# A nanobody against an Actinomycetota calcium-binding protein

The starting design was a 117-residue nanobody (VHH), modelled with its three CDR loops against a helix and a neighbouring strand of a calcium-binding protein from Actinomycetota. The target sequence may be just one domain of that protein. All structures and binding outcomes here came from computer prediction, and none was measured.

Target sequence: MHSDDDLDELIERIAVDAYGDEGYWCFLQAIENETTSPIPATLVGVPVHLTGIDFDGDERRGLVANVERDGHATTISILDIALPDPQQTTAHVIAAYQRWLGLT

Starting nanobody: QVQLAESGGGLVQPGGSLRLSCSASGGSGIFNMMGWYRQAPGKQRELVASISGGWTVTTNYADSVKGRFTISRDNVEKRVYLEMNNLKPEDTAVYYCNAFQDYRMYWGQGTQVTVSS

Predicted starting complex, target first:
Amino acid sequence: MHSDDDLDELIERIAVDAYGDEGYWCFLQAIENETTSPIPATLVGVPVHLTGIDFDGDERRGLVANVERDGHATTISILDIALPDPQQTTAHVIAAYQRWLGLT
Amino acid sequence: QVQLAESGGGLVQPGGSLRLSCSASGGSGIFNMMGWYRQAPGKQRELVASISGGWTVTTNYADSVKGRFTISRDNVEKRVYLEMNNLKPEDTAVYYCNAFQDYRMYWGQGTQVTVSS
Repeated sequence: MHSDDDLDELIERIAVDAYGDEGYWCFLQAIENETTSPIPATLVGVPVHLTGIDFDGDERRGLVANVERDGHATTISILDIALPDPQQTTAHVIAAYQRWLGLT
Repeated sequence: QVQLAESGGGLVQPGGSLRLSCSASGGSGIFNMMGWYRQAPGKQRELVASISGGWTVTTNYADSVKGRFTISRDNVEKRVYLEMNNLKPEDTAVYYCNAFQDYRMYWGQGTQVTVSS
């Protein structure tokens, strides 16, 4: 999908000099900047709409996604959803987030 | 450049209330997050409450303050507030306002809250 060098470069741009939980807020902003409306996604193969993202302070859970299907909403780790085009910018930023978690 | 200024701290008896306020100046638009952290002597700084201002507005609270503290913000005046009720001695700390914009976290100077008889 994207090389580790591409992801490392993106991490540096997003999380420059982050301290403590600041990295989570950095990646939250980066994902929100690329995602301006509800978008289609899947949760374990089930179609849902990604309607929001947030960070609730729990670093073990990390960034969370708000997803909706048929009027029912729930909140899950952002790493549990799949986007239809893994090359879209939102998916690229989520991949950088996932790599950043492995570095911390 | 963003600058933050806290006010409203002070000395209060257990069970009392305080309202903290923080004003932001500068910056290039809406803050993606505004919040309150606190640091007691000898402890690490911890999140007290946050309110996002992005795609959805979500409030988050530390477990130790849920039901007693309420965060709110005024995007027009660029202010964030913390209503603190039923204060306990363990709430004694320096409270810092913070705000997140353009991949940077900005911090205020802190305001002391002391809960003591």

Residues are numbered sequentially along each chain, not by an antibody scheme. On the target's helix, W25 was surrounded by the binder's M33 (CDR1), S50 (CDR2), F100 and M105 (both CDR3). Target Q29 was contacted by the binder's N32, F100 and Y103, and framework Y37 hydrogen-bonded to target D21. In CDR2, W55 lay across target E32, T35, S37 and T51 to I53, while T58 and framework N60 met the target's D54 to D56 stretch.

Each trial was compared with the baseline, meaning the best design up to that point.

## Trial 1: N32L

The CDR1 replacement N32L was predicted to be beneficial. Asparagine had packed against target Q29 and hydrogen-bonded to it. Leucine gave up that bond but lay against W25, L28 and Q29 on the target's helix, a largely nonpolar patch that probably suits a branched hydrocarbon. In CDR2, S52 gained contact with target W25 and T56 gained a hydrogen bond to target D54, though T58 packed less against D54. This design became the baseline.

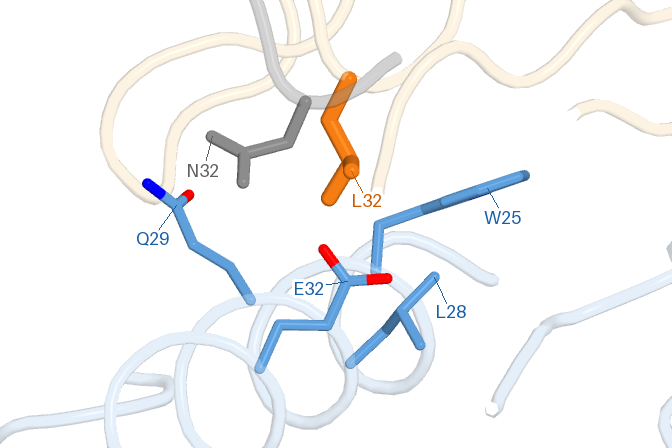
N32L beside target W25, L28, Q29 and E32, with the old side chain in gray, the new one in orange and target residues in blue. Each close-up shows one of several predicted models, with close polar atoms joined by dashes; only those that persist from model to model count as bonds in the text.

## Trial 2: T56N/T58L

The CDR2 pair T56N/T58L scored above the baseline. Each threonine had made a hydrogen bond to target D54. N56 now held that aspartate through both backbone and side chain and packed against it, while L58 traded its hydrogen bond for packing on target D54 and D56. The binder's W55 lost contact with target T51, as did M105 with target W25. Closer coverage of D54 may explain the gain, but neither replacement can be credited alone. Both were carried forward.

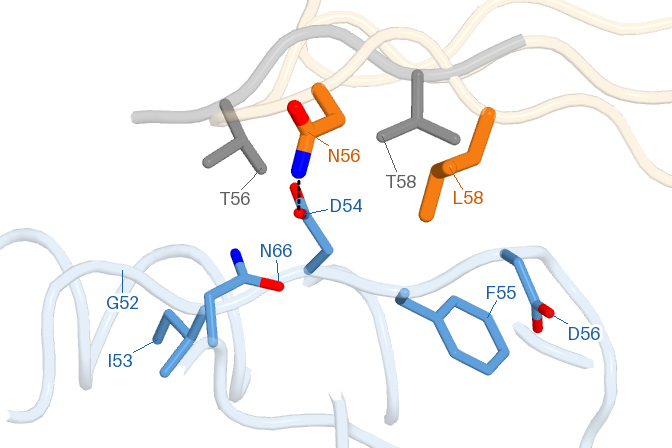
T56N/T58L with target G52 to D56 and N66.

## Trial 3: S52P/Y103W

Combining S52P in CDR2 with Y103W in CDR3 was predicted to be strongly deleterious, and the variant had no reliable placement on the target. S52 had rested on target W25. Y103 had packed against target C26, Q29 and A30, with hydrogen bonds to Q29 from its backbone and to N33 from its side chain. Proline restricts the backbone, and tryptophan is bulkier than tyrosine and lacks its hydroxyl, so either could have been responsible.

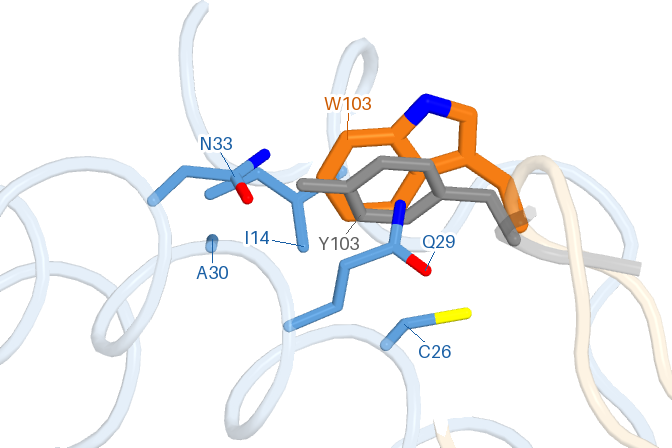
Y103W with target I14, C26, Q29, A30 and N33.

## Trial 4: F100P

F100P, in CDR3, scored far below the baseline. The phenylalanine ring had covered target W25, C26 and Q29. The variant docked differently, with P100 against target L43, V44 and I76. Losing the ring, perhaps along with a change in loop shape, probably removed an anchor on the helix.

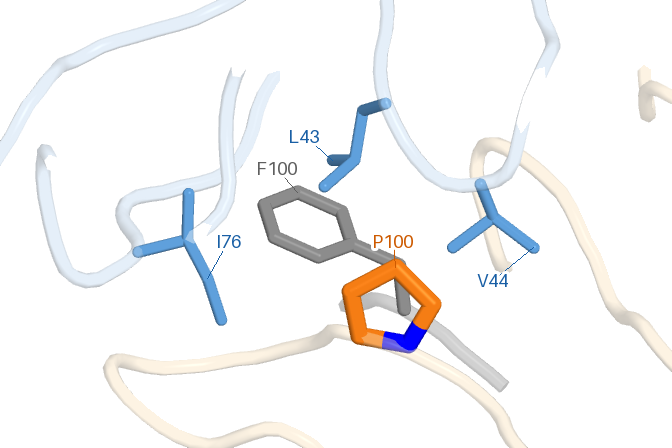
F100P with target L43, V44 and I76, the old binder superposed on the new pose.

## Trial 5: R104K

The CDR3 replacement R104K was predicted to be neutral. Arginine had only grazed target E22, and lysine made no consistent contact. The binder's N60 also lost a hydrogen bond to the backbone of target G57, without apparent cost. Position 104 seemed peripheral, and the baseline kept its arginine.

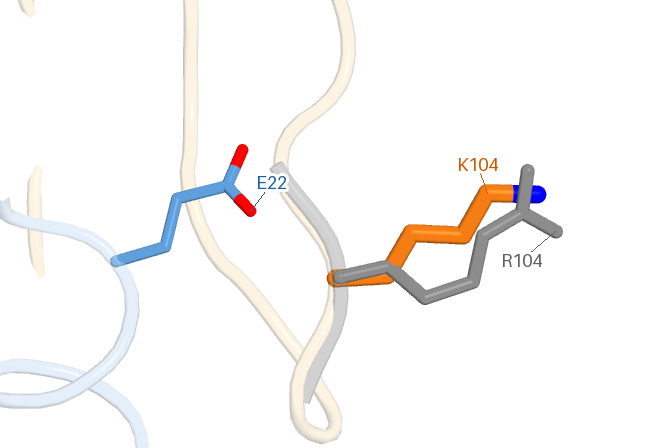
R104K near target E22.

## Trial 6: L32G

L32G in CDR1 was predicted to be very harmful. Leucine had covered target W25, L28 and Q29, whereas the glycine variant could not be placed with confidence. Having no side chain, glycine presumably left that patch unfilled and may also have loosened the loop.

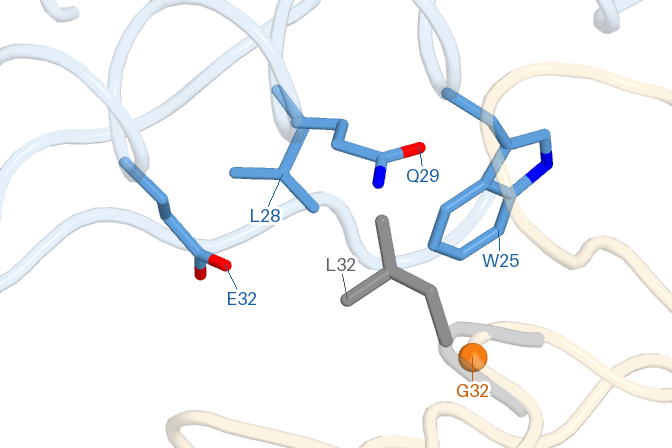
L32G with target W25, L28, Q29 and E32, the variant superposed on the earlier pose.

## Trial 7: S52G

With S52G in CDR2, the design scored below the baseline. Serine had packed against target W25, and glycine kept no stable contact. The binder's L58 lost its packing on target D56, and N60 its bond to target G57, although W55 gained contacts with target E32 and T51. Even a small side chain next to W25 appeared to be worth having.

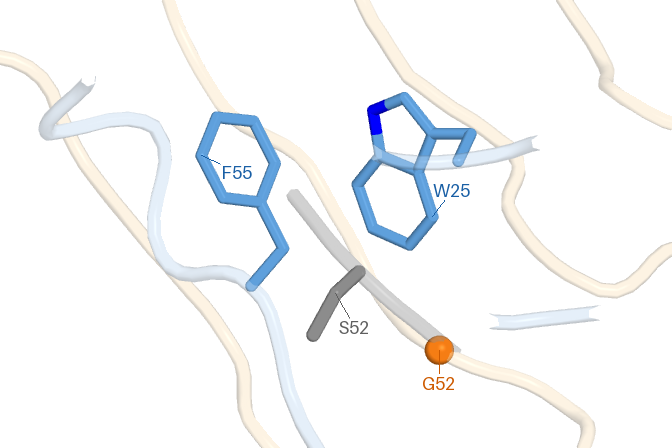
S52G with target W25 and F55.

## Trial 8: L32Q

The CDR1 replacement L32Q was predicted to be severely deleterious and yielded no dependable complex. Glutamine put a long polar side chain where leucine had met target W25, L28 and Q29. Polarity alone is an incomplete explanation, since the starting design had docked with asparagine here. The site may need a compact side chain, preferably a nonpolar one.

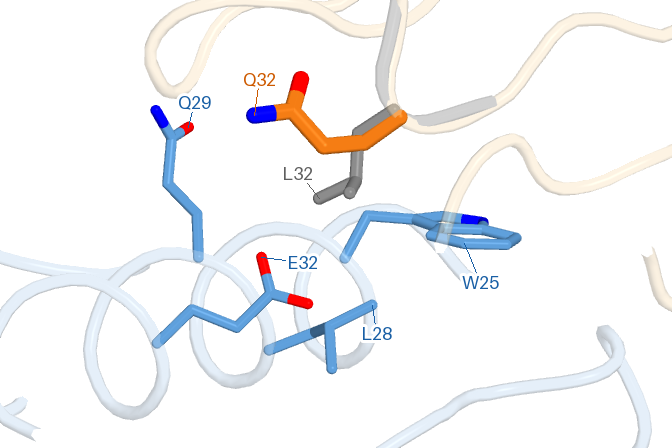
L32Q with target W25, L28, Q29 and E32.

## Trial 9: F100G

F100G fell far below the baseline. With this CDR3 ring gone from target W25, C26 and Q29, no convincing pose emerged. Flexible glycine and rigid proline had now both failed here, which suggested that the missing aromatic surface was the common cause.

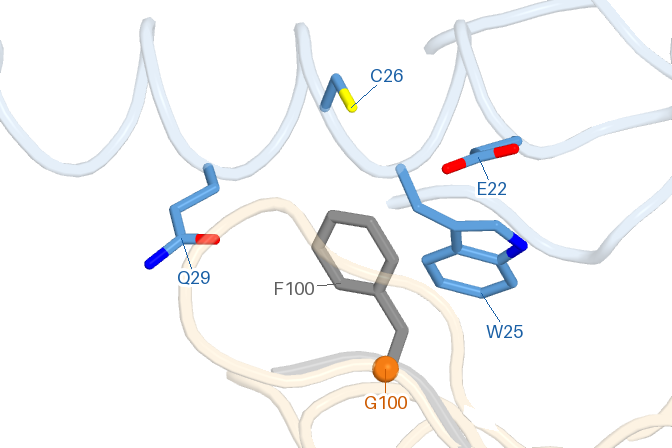
F100G with target E22, W25, C26 and Q29, the variant superposed on the earlier pose.

## Trial 10: M33G/Y103L

M33G in CDR1 together with Y103L in CDR3 was predicted to be highly harmful, leaving the binding mode unresolved. Glycine removed the methionine that had packed on target W25. Leucine lacked both the ring that had lain on target C26, Q29 and A30 and the hydroxyl that had reached target N33. Both losses were plausible causes, and the trial could not separate them.

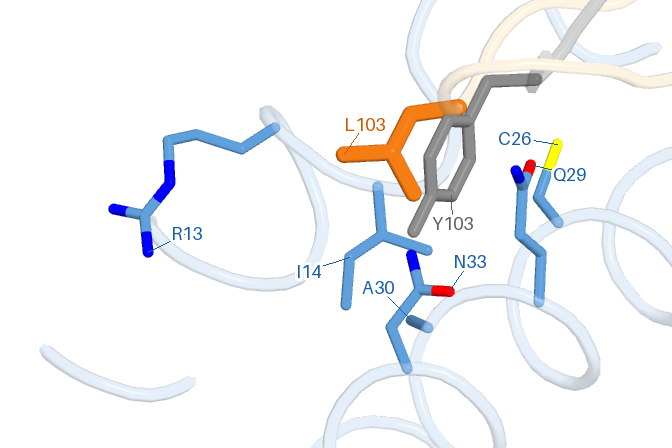
Y103L with target R13, I14, C26, Q29, A30 and N33.

## Trial 11: N56K/M105Q

The pair N56K/M105Q scored well below the baseline and had no trustworthy pose. In CDR2, N56 had been hydrogen-bonded to target D54, and in CDR3, M105 had packed on target E22. Lysine near an aspartate looks attractive by charge, but it may have been too long for the site, and glutamine made the other contact more polar. Their individual effects remained unknown.

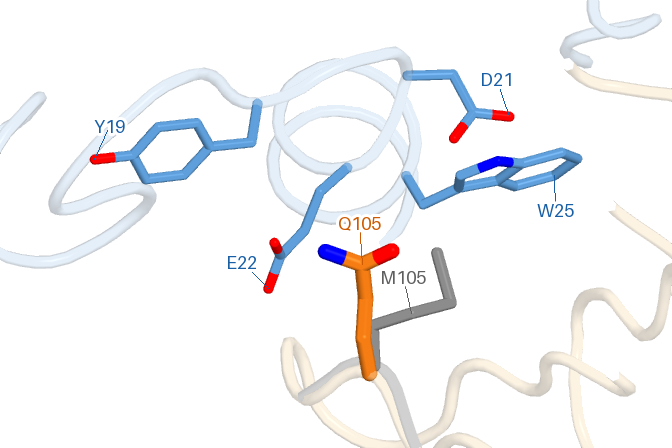
M105Q with target Y19, D21, E22 and W25, the variant superposed on the earlier pose.

## Trial 12: S52K

S52K in CDR2 was predicted to be helpful. Where serine had packed only on target W25, lysine lay along W25 and L28, formed a salt bridge with target E32 and hydrogen-bonded to the backbone of target I53. Its hydrocarbon stem and charged tip seemed well matched to a nonpolar patch with an acidic edge.

The binder's W55 also gained hydrogen bonds to target E32 and T35. These gains apparently outweighed the loss of contacts from binder N56, L58 and N60 to target D54, D56 and G57, respectively. K52 joined the baseline.

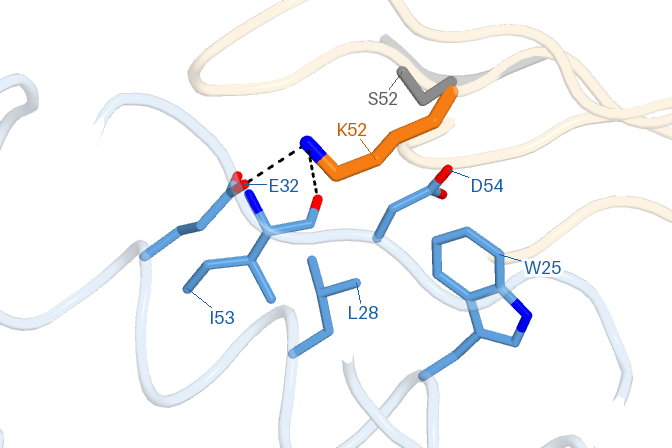
S52K with target W25, L28, E32, I53 and D54, the old binder superposed on the new pose.

## Trial 13: R104T

R104T in CDR3 scored about level with the baseline. Like arginine, threonine only brushed target E22, so neither length nor positive charge seemed important here. The replacement was not kept.

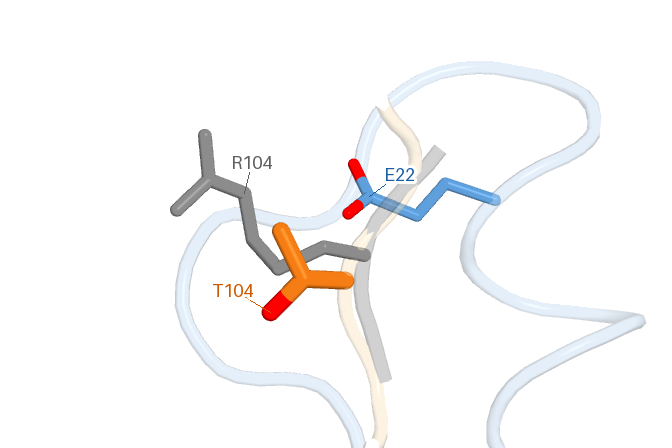
R104T near target E22.

## Trial 14: M33F

The CDR1 replacement M33F was predicted to be markedly deleterious. Phenylalanine still packed on target W25, as methionine had, and the binder's N56 gained a hydrogen bond to the backbone of target I53. These contacts did not explain the large drop. A rigid ring may simply fit less well than flexible methionine.

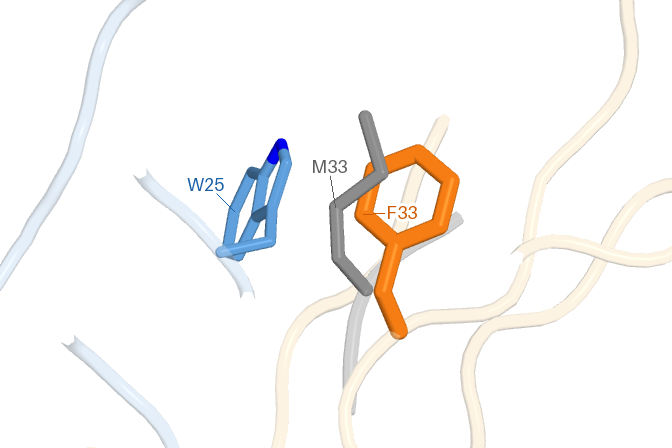
M33F beside target W25.

## Trial 15: K52V/N56Y

K52V/N56Y, both in CDR2, scored far below the baseline, with no credible docking. Valine could not reproduce lysine's salt bridge to target E32 or its bond to the I53 backbone. Tyrosine added bulk where N56 now only lightly touched target E32, T51 to I53 and N66. Either change could have contributed.

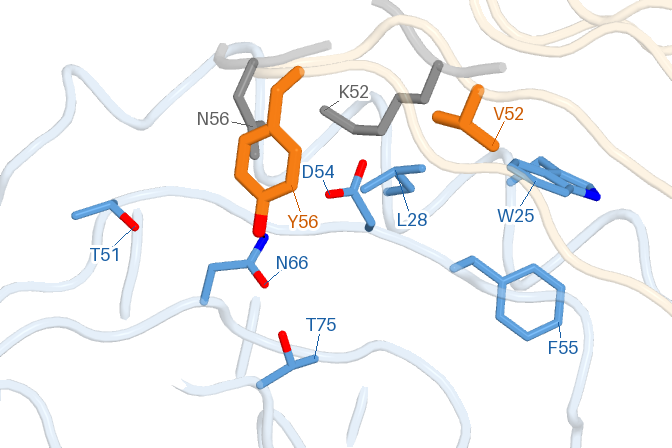
K52V/N56Y with target W25, L28, T51, D54, F55 and N66.

## Trial 16: W55I/D102I

W55I in CDR2 with D102I in CDR3 was predicted to be very harmful, and the complex could not be modelled confidently. W55 had spanned target E32, T35 to S37, L50, G52 and I53, with hydrogen bonds to E32 and T35. D102 had made only glancing contact with target Q29. Losing the broad indole was the likelier cause, although it was not tested alone.

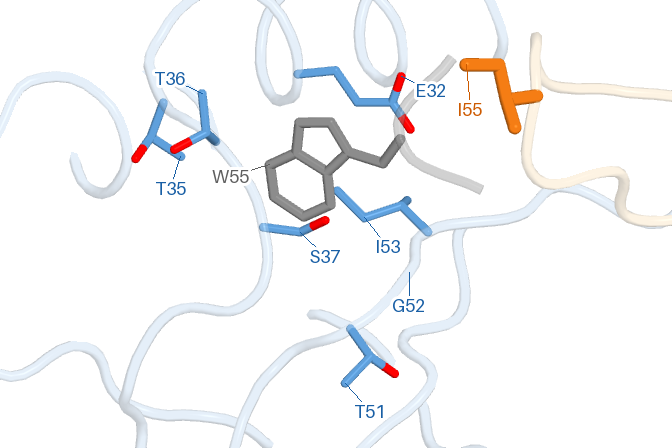
W55I with target E32, T35 to S37 and T51 to I53, the variant superposed on the earlier pose.

## Trial 17: N56I

N56I in CDR2 was predicted to be strongly deleterious and gave no well-defined pose. The asparagine's faint contacts with target E32, T51 to I53 and N66 did not account for so large an effect. Since threonine and asparagine had both been accommodated, the loop may need a small polar residue here.

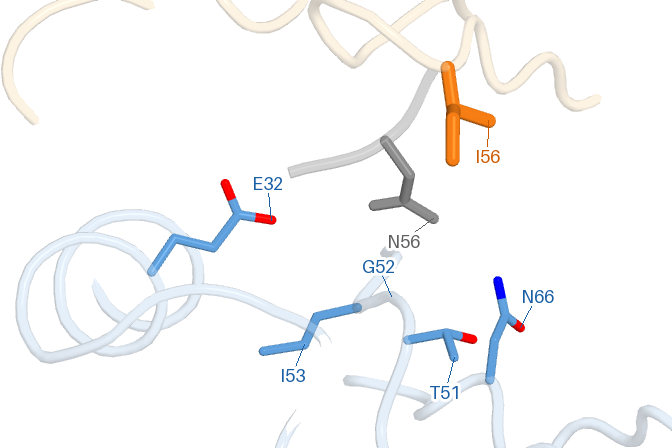
N56I with target E32, T51 to I53 and N66, the variant superposed on the earlier pose.

## The resulting design

The best design was the one from trial 12, carrying N32L/S52K/T56N/T58L. It scored far above the starting nanobody, and its predicted interface was of moderate confidence.

Final nanobody: QVQLAESGGGLVQPGGSLRLSCSASGGSGIFLMMGWYRQAPGKQRELVASIKGGWNVLTNYADSVKGRFTISRDNVEKRVYLEMNNLKPEDTAVYYCNAFQDYRMYWGQGTQVTVSS

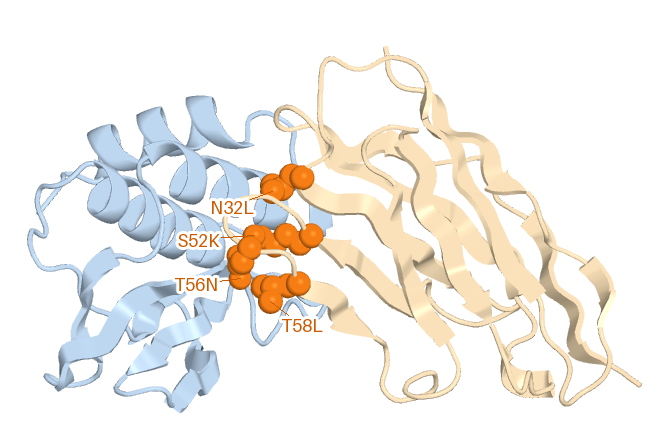
The whole final complex, with the target in pale blue, the binder in pale orange and side chains that differ from the start as orange spheres.

## What this target wants from a binder

The predictions favored close, largely nonpolar coverage of the target's helix around W25 and Q29. On the binder, that meant leucine at 32, methionine at 33 and phenylalanine at 100. Lysine at 52 added both packing and a salt bridge to target E32.

The binder's W55, Y103 and M105 made broad contacts and looked worth keeping, though they were only replaced in pairs with other positions. L58 and the framework residues Y37, L47 and N60 met the target's acidic D21, D54 and D56. The models preferred a small polar residue at binder position 56, while 104 tolerated both alternatives tried.

The predictions argued against glycine at binder positions 32, 52 and 100, proline at 100, glutamine at 32, phenylalanine at 33 and isoleucine at 56.